# Supplementary Note: Sequential Variants of a Nanobody Against a GIY-YIG Domain-Containing Protein

The target was a GIY-YIG domain-containing protein from an unclassified Chloroflexota bacterium, and the binder was a nanobody; residues are numbered sequentially along each chain.

Target sequence: MQFFVYILLNPDNRFYIGQTSDLQLRLQRHNEGKVISTKSRRPWKLVYSEQFDTRSEAISRERQLKRLKSKKALQALVAQ

Starting nanobody sequence: QVQLVESGGGLVQAGGSLRLSCAASGRTSSIGVMGWFRQAPGKEREFVAAIILSTGTTYYADSVKGRFTISRDNAKNTVYLQMNSLKPEDTAVYYCAASTVDTDQAEIDDFKYWGQGTQVTVSS

Modelled complex:
């Protein structure tokens, strides 16, 4: 079972950081307006992801990325 | 098991205000997100607003943004919907809903607990 941490970008240059086991389905749900935190700022595109073997690793990484609190740090990560 | 009870609905003139309340009881420690949905006659139920109970972060449907405010009182296990500048198109049954998802990843389909609804009628 694969687990992903991912970053979405919208047209206003806002980032969203999430965790999922199915990237394509999750992106679809974001853009269908089914995710309450991202519904009003659609559309979203997938700009970055990391793969993990365990959910706990993905959750830990998600928390780490959310703690950055810096648009520049996220932009640098996404650019690599 | 969680029970949700709404109150505060009623009849109000256009331009007026109402404040809805939703009290949660039962296994409330498992609730991560609470919110409001509404259903007008002949229409599908639609999302209105939600709040993440641990952080206080709020989300709104575009149709109510700027007019409605969701808030919480965690000590009372209660959320509120302050509805200002009401319009006839806001007429609906308003449902309180809750999810055990406790992050900004919550989906509309994750809301498993529902109140019985309270009628809001906005007259022109």
């Amino acid at each position: 079972m694969q687990f992903f941490v991912y970053i979405l970008l919208n047209p206003d240059n806002r980032f969203y950081i999430g965790q999922t086991s199915d990237l394509q389905l999750r992106l679809q749900r974001h853009n269908e307006g089914k995710v309450i935190s991202t519904k009003s700022r659609r559309p979203w595109k997938l700009v970055y992801s990391e793969q993990f073997d365990t959910r706990s690793e993905a959750i830990s990484r998600e928390r780490q990325l959310k703690r950055l609190k810096s648009k520049k740090a996220l932009q640098a990560l996404v650019a690599q | 098991q969680v029970q949700l009870v709404e109150s505060g609905g009623g009849l109000v003139q256009a331009g007026g205000s109402l404040r809805l309340s939703c009290a949660a009881s039962g296994r409330t420690s498992s609730i991560g997100v609470m919110g409001w949905f509404r259903q007008a006659p002949g229409k599908e139920r639609e999302f209105v607003a939600a709040i993440i109970l641990s952080t206080g972060t709020t989300y709104y449907a575009d149709s109510v943004k700027g007019r409605f405010t969701i808030s919480r009182d965690n000590a009372k296990n209660t959320v509120y919907l302050q509805m200002n500048s009401l319009k006839p198109e806001d007429t609906a049954v308003y449902y309180c809903a809750a999810s055990t998802v406790d992050t900004d990843q919550a989906e509309i389909d994750d809301f498993k607990y529902w109140g019985q609804g309270t009628q809001v009628t906005v007259s022109s």

No binding was measured for this note: every structure, contact and outcome below was computed.

## 1. Ala50→Leu with Asp104→Glu

This variant combined Ala50→Leu in CDR2 with Asp104→Glu in CDR3, and predicted affinity was far lower than for the starting design, which remained the incumbent. In the incumbent, Ala50 made only slight contact with target Ile36. Asp104 did more: its backbone hydrogen-bonded to target Tyr16 and Ser37, and its side chain formed a salt bridge with target Lys66, although target Glu62, also acidic, lay close by. The model gave no reliable placement for the variant, so its contacts could not be compared. Glutamate keeps the negative charge but is longer, and leucine is bulkier than alanine; the pair does not show which swap mattered.

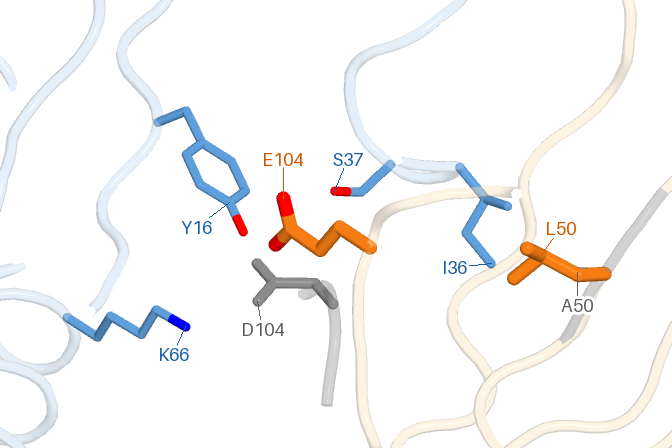
Ala50→Leu and Asp104→Glu laid onto the earlier design's pose, with old side chains in gray, new ones in orange and target residues Tyr16, Ile36, Ser37 and Lys66 in blue. These views use one predicted model apiece and draw its polar contacts as dashes; the text counts only contacts that most of the models share.

## 2. Tyr59→Ile with Glu107→Met

Tyr59→Ile in CDR2 and Glu107→Met in CDR3 were made together, and the variant was expected to be a much weaker binder; the incumbent stood. Tyr59 had rested against target Ile36 and Ser37. Glu107 had formed salt bridges with Arg26 and Arg29, both on target helices, and had lain against Arg29, Lys34 and Val35. No trustworthy pose emerged for the variant. Methionine carries no charge and cannot pair with the two arginines, which probably contributed, but the loss of the tyrosine ring was not tested separately.

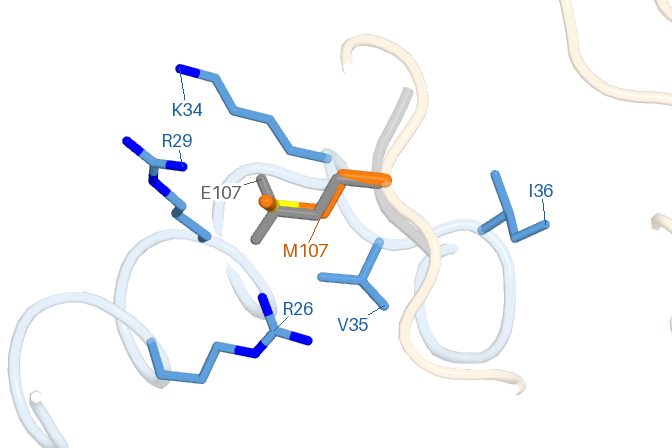
Glu107→Met, shown with target residues Arg26, Arg29, Lys34, Val35 and Ile36.

## 3. Ala106→Val

The single swap Ala106→Val, in CDR3, was predicted to be advantageous, and the variant became the incumbent. Residue 106 faced Ile36 in the target's 33–39 loop. Both alanine and valine held a backbone-to-backbone hydrogen bond with Ile36 and touched its side chain, so the kinds of contact did not change. Valine's slightly larger hydrophobic side chain may have covered Ile36 a little better.

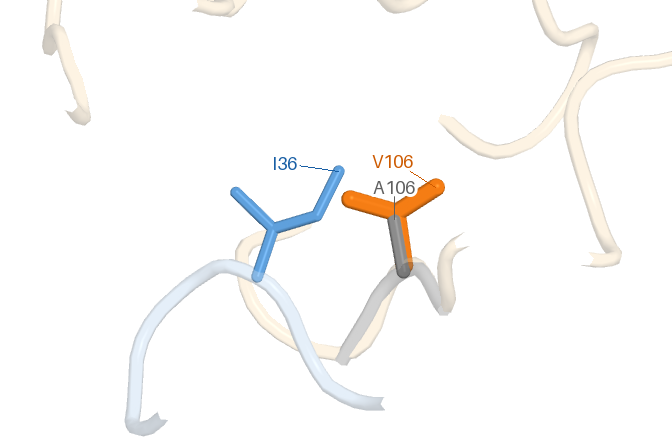
Ala106→Val beside target Ile36.

## 4. Tyr59→Trp with Asp104→Glu

Tyr59→Trp and Asp104→Glu were introduced together on the Val106 design. Predicted affinity was lower, and the incumbent was kept. Trp59 still sat against target Ile36 and Ser37, as Tyr59 had. Glu104 kept the backbone hydrogen bond to Ser37 and the salt bridge with Lys66, but now came close to the like-charged Glu62. Elsewhere, binder Phe47 lost its contact with Lys39 and Ile108 its packing against Lys34, while binder Asp62 exchanged a contact with Ser40 for a salt bridge with Arg41. Repulsion from Glu62 may have played a part, but the two swaps cannot be separated.

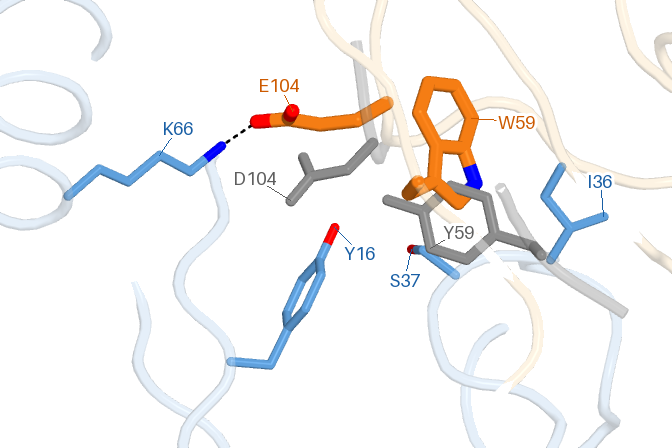
Tyr59→Trp and Asp104→Glu, with target residues Tyr16, Ile36, Ser37 and Lys66.

## 5. Thr55→Ser with Ile108→Tyr

Thr55→Ser in CDR2 and Ile108→Tyr in CDR3 gave a variant expected to show enhanced affinity, and both swaps were carried forward. Residue 55 had no steady target contact before or after. At 108, the backbone-to-backbone hydrogen bond with target Lys34 persisted, while the side chain's reach grew from Lys34 alone to Lys34, Ile36 and Lys39. Tyrosine's larger, aromatic side chain probably accounts for that wider contact. The contacts point to position 108, though the serine was not tested by itself.

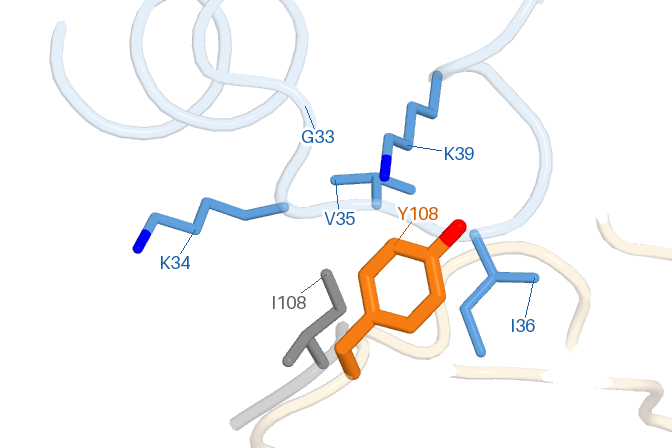
Ile108→Tyr, with target residues Gly33, Lys34, Val35, Ile36 and Lys39.

## 6. Gln105→Glu with Tyr108→Glu

Two CDR3 swaps to glutamate, Gln105→Glu and Tyr108→Glu, were together predicted to be severely damaging, so the incumbent was retained. Gln105 had touched target Gly18, and its side chain had hydrogen-bonded to the backbone of Gln19 and to Glu62. Glu105 kept the Gln19 bond and gained a salt bridge with Arg26, but its charge now sat near Glu62. Glu108 gained a salt bridge with Lys39 and gave up tyrosine's packing against Lys34, Ile36 and Lys39. The new charge pairs evidently did not compensate in the prediction, and this variant alone does not divide the loss between the positions.

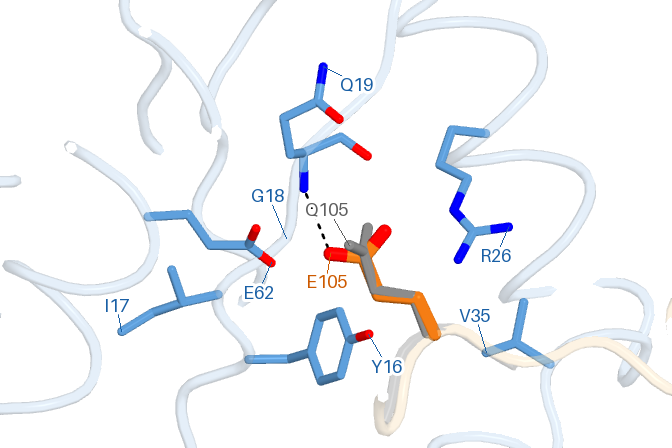
Gln105→Glu, with target residues Tyr16, Ile17, Gly18, Gln19, Arg26, Val35 and Glu62.

## 7. Tyr108→Val

With Tyr108→Val alone, the variant was expected to be a weaker binder, and the incumbent kept its place. Val108 retained the backbone hydrogen bond with target Lys34 and some packing there, but no longer reached Ile36 or Lys39. Nearby, Asp104 lost its backbone hydrogen bond to and packing against Tyr16. Valine's smaller side chain likely covers too little of the loop.

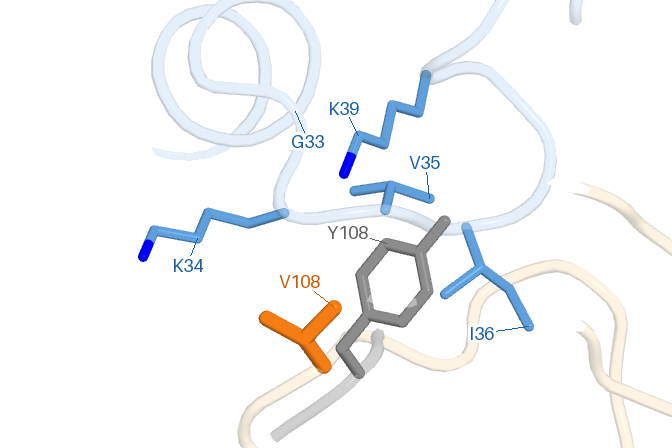
Tyr108→Val, with target residues Gly33, Lys34, Val35, Ile36 and Lys39.

## 8. Tyr108→Glu

Tyr108→Glu, this time on its own, was predicted to reduce affinity greatly; the tyrosine stayed in the incumbent. Glu108 held the backbone hydrogen bond with target Lys34, touched Ile36 and formed a salt bridge with Lys39, but its packing against Lys34 was gone. This single swap was enough to produce a large predicted loss. A likely reason is that one charge pair was a poor exchange for the broad aromatic surface.

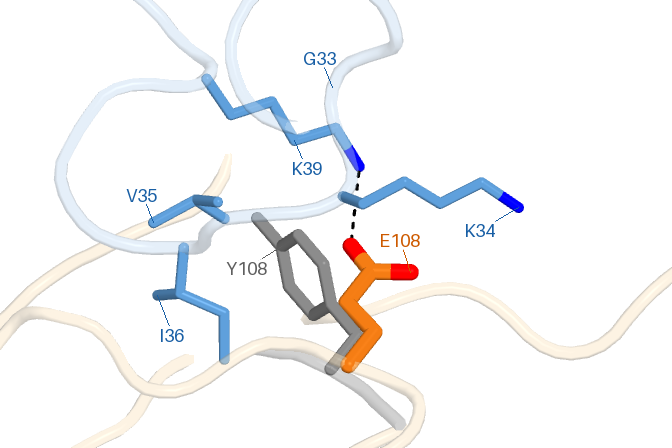
Tyr108→Glu, with target residues Gly33, Lys34, Val35, Ile36 and Lys39.

## 9. Tyr108→Thr

The swap Tyr108→Thr was also predicted to be highly damaging, and the incumbent did not change. Of residue 108's contacts, only the backbone-to-backbone hydrogen bond with target Lys34 survived; packing against Lys34, Ile36 and Lys39 disappeared. Threonine is small and partly polar, so it probably offers this loop too little hydrophobic surface.

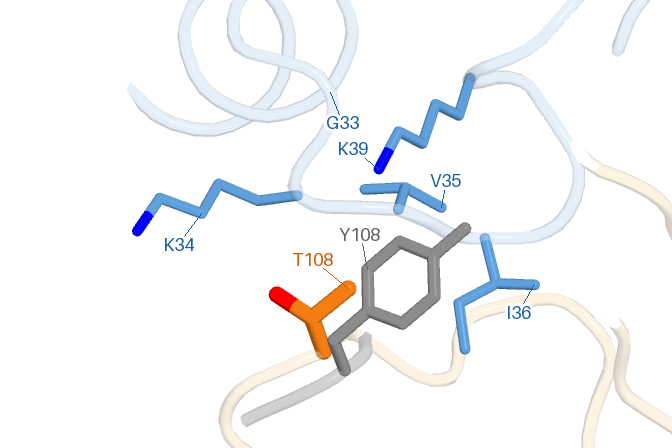
Tyr108→Thr, with target residues Gly33, Lys34, Val35, Ile36 and Lys39.

## 10. Asp104→Arg

Asp104→Arg reversed the charge at position 104, and the variant was expected to be a far weaker binder than the incumbent, which was retained. Asp104 had paired with target Lys66, packed against Tyr16 and hydrogen-bonded through its backbone to Tyr16 and Ser37. The arginine variant had no dependable modelled pose. A positive side chain would be expected to repel Lys66 instead of pairing with it.

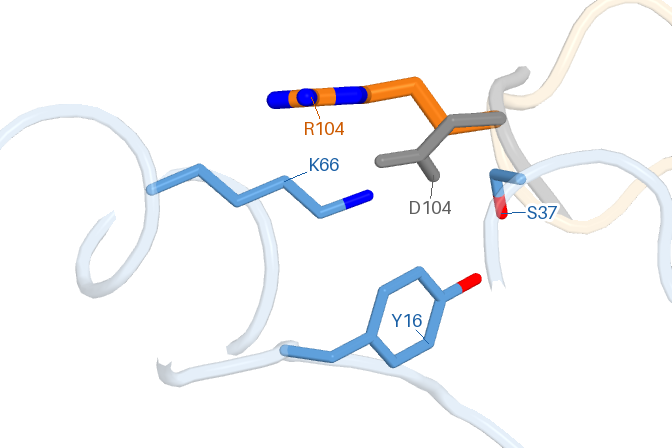
Asp104→Arg, with target residues Tyr16, Ser37 and Lys66.

## 11. Asp104→Gln with Tyr108→Phe

Asp104→Gln and Tyr108→Phe were combined, and predicted affinity fell sharply; neither swap was adopted. The model again failed to place the variant with confidence. Glutamine is uncharged and could not maintain the salt bridge with target Lys66, a plausible contributor. Phenylalanine keeps the aromatic ring but lacks tyrosine's hydroxyl, and its own effect remains unknown.

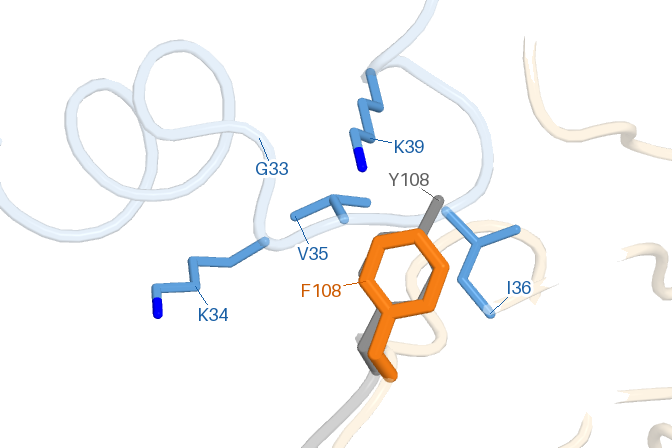
Tyr108→Phe, with target residues Gly33, Lys34, Val35, Ile36 and Lys39.

## 12. Thr103→Asp

Thr103→Asp, in CDR3, was expected to enhance affinity, and the variant became the new incumbent. Thr103 had made no steady target contact. Asp103 registered only as a like charge close to target Glu62, which would ordinarily be unfavorable. The listed contacts therefore do not explain the predicted gain.

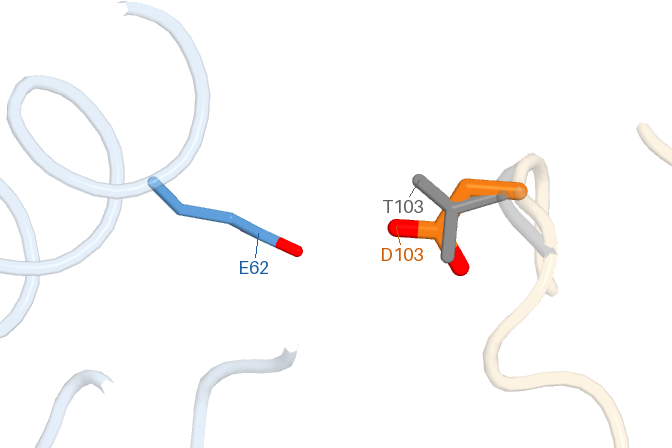
Thr103→Asp near target Glu62.

## 13. Asp103→Ser

Asp103→Ser was predicted to be tolerated, with affinity about level with the incumbent, which kept its aspartate. Ser103 had no steady target contact and removed the negative charge near target Glu62. Losing that charge made little predicted difference, so an acid at 103 does not appear essential.

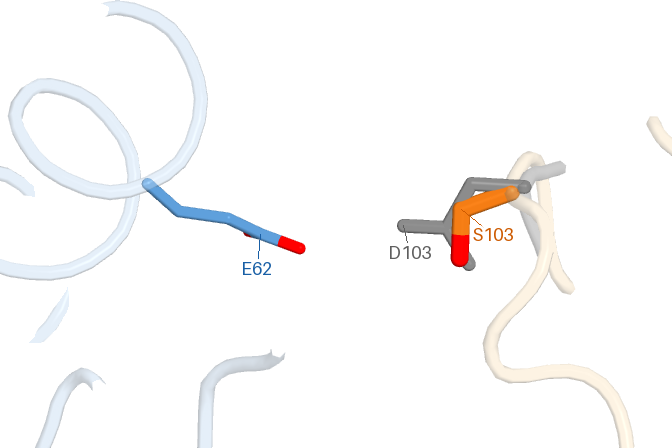
Asp103→Ser near target Glu62.

## 14. Val106→Ala

Val106→Ala restored the original residue at this position, and predicted affinity was essentially unchanged; the incumbent kept valine. Ala106 preserved the backbone-to-backbone hydrogen bond with target Ile36 but lost the side-chain packing, and binder Phe47 also moved off Ile36. Asp103 meanwhile gained a salt bridge with Lys66, which may have offset those losses.

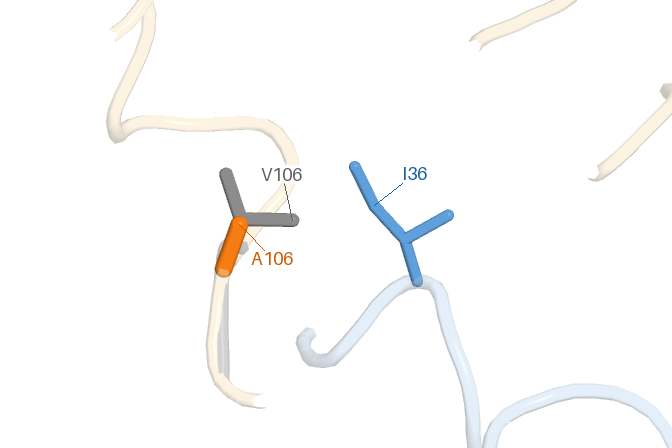
Val106→Ala beside target Ile36.

## 15. Asp109→Tyr

Asp109→Tyr, in CDR3, was predicted to be strongly damaging, and the incumbent stood. Asp109 had formed a salt bridge with Arg29 on a target helix. The tyrosine variant gave no pose worth reading for contacts. Tyrosine is normally uncharged and much larger than aspartate, so losing the charge pair, crowding, or both could be responsible.

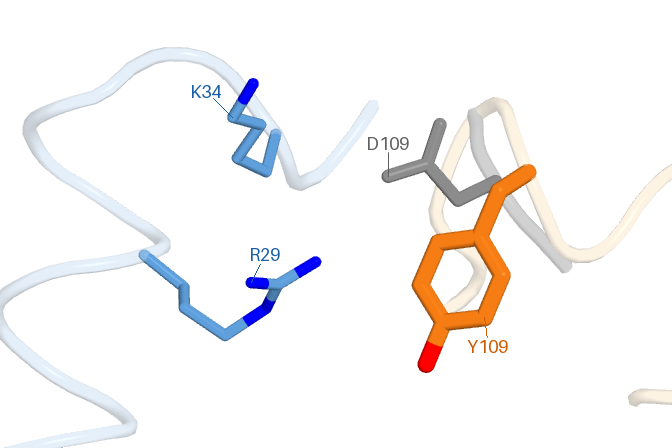
Asp109→Tyr, with target residues Arg29 and Lys34.

## 16. Val106→Phe

With Val106→Phe, the variant was expected to be a much weaker binder, and valine remained in the incumbent. Val106 had packed against target Ile36 while its backbone hydrogen-bonded to that residue's backbone. No confident placement was obtained for Phe106. Its bulk was probably too great for a site where alanine and valine were both accommodated.

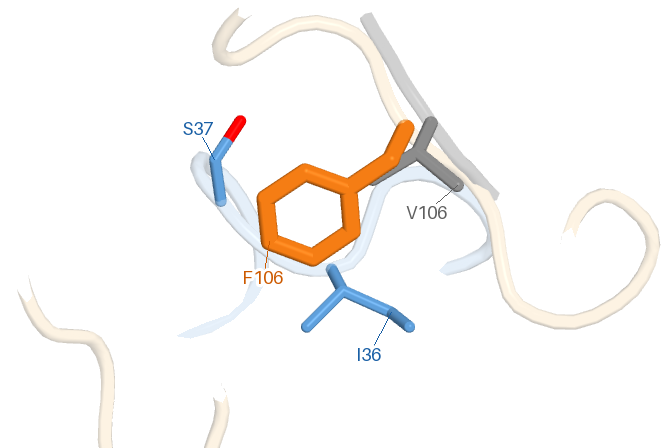
Val106→Phe, with target residues Ile36 and Ser37.

## 17. Gln105→Ile

Gln105→Ile was predicted to lower affinity severely, so the incumbent kept glutamine. The Gln105 side chain had hydrogen-bonded to the backbone of target Gln19 and to Glu62, while its backbone bonded to Arg26. The variant's pose was too uncertain to compare. Isoleucine's side chain cannot hydrogen-bond, which likely left those polar partners unsatisfied.

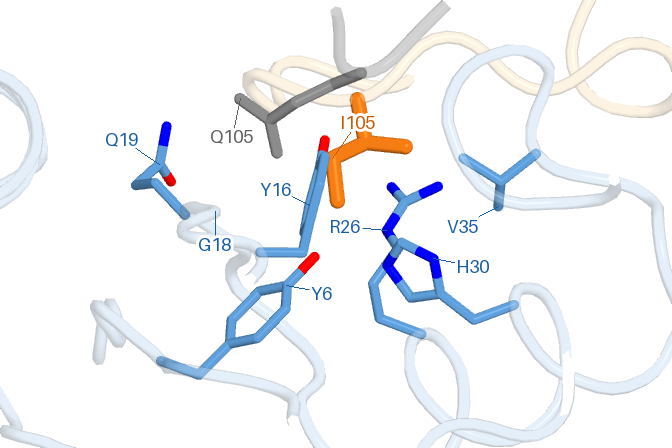
Gln105→Ile, with target residues Tyr6, Tyr16, Gly18, Gln19, Arg26, His30 and Val35.

## 18. Ser99→Thr with Val106→Ala

Ser99→Thr and Val106→Ala, both in CDR3, were predicted to be tolerated together, with no clear change in affinity, and the incumbent was kept. Residue 99 had no steady target contact in either form. Ala106 kept its backbone hydrogen bond with target Ile36, but its packing there and that of Phe47 were lost. The loss of these small hydrophobic contacts had little predicted cost.

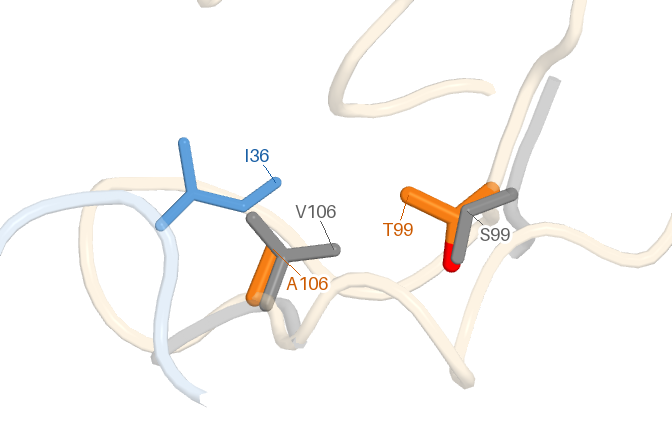
Ser99→Thr and Val106→Ala, with target residue Ile36.

## The final design

The overall best design was the Thr103→Asp variant, which also carried Thr55→Ser, Ala106→Val and Ile108→Tyr. It was predicted to bind far more strongly than the starting nanobody, with moderate confidence in its modelled interface.

Final nanobody sequence: QVQLVESGGGLVQAGGSLRLSCAASGRTSSIGVMGWFRQAPGKEREFVAAIILSSGTTYYADSVKGRFTISRDNAKNTVYLQMNSLKPEDTAVYYCAASTVDDDQVEYDDFKYWGQGTQVTVSS

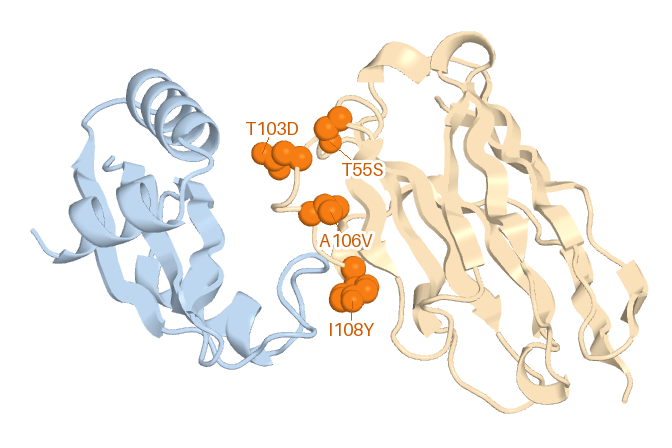
The whole final complex, with the target in pale blue, the binder in pale orange and the side chains that differ from the start as orange spheres.

## What this target wants from a binder

The predictions favored a CDR3 that lies along the target's 33–39 loop and presents acids to its basic helix residues. Position 108 gave the clearest lesson: a broad aromatic tyrosine was favored over valine, threonine and glutamate, while phenylalanine was never tested alone. Position 106 needed a small hydrophobic residue; alanine and valine were close in the later background, and phenylalanine was strongly disfavored.

At 104, aspartate suited Lys66, and arginine was clearly disfavored. Glutamate and glutamine appeared only in combinations that did worse, so their own effects are unresolved. Aspartate at 109, facing Arg29, was much preferred to tyrosine. Glu107, facing Arg26 and Arg29, is best kept, although its replacement was tested only alongside a change at 59. Position 105 favored glutamine's polar, uncharged side chain over isoleucine; glutamate there remains uncertain.

In CDR2, Tyr59 contacted Ile36 and Ser37, but its replacements were never isolated. Position 103 accepted aspartate or serine about equally. The main things to avoid were reversed charge at 104, excess bulk at 106, and small or acidic side chains at 108.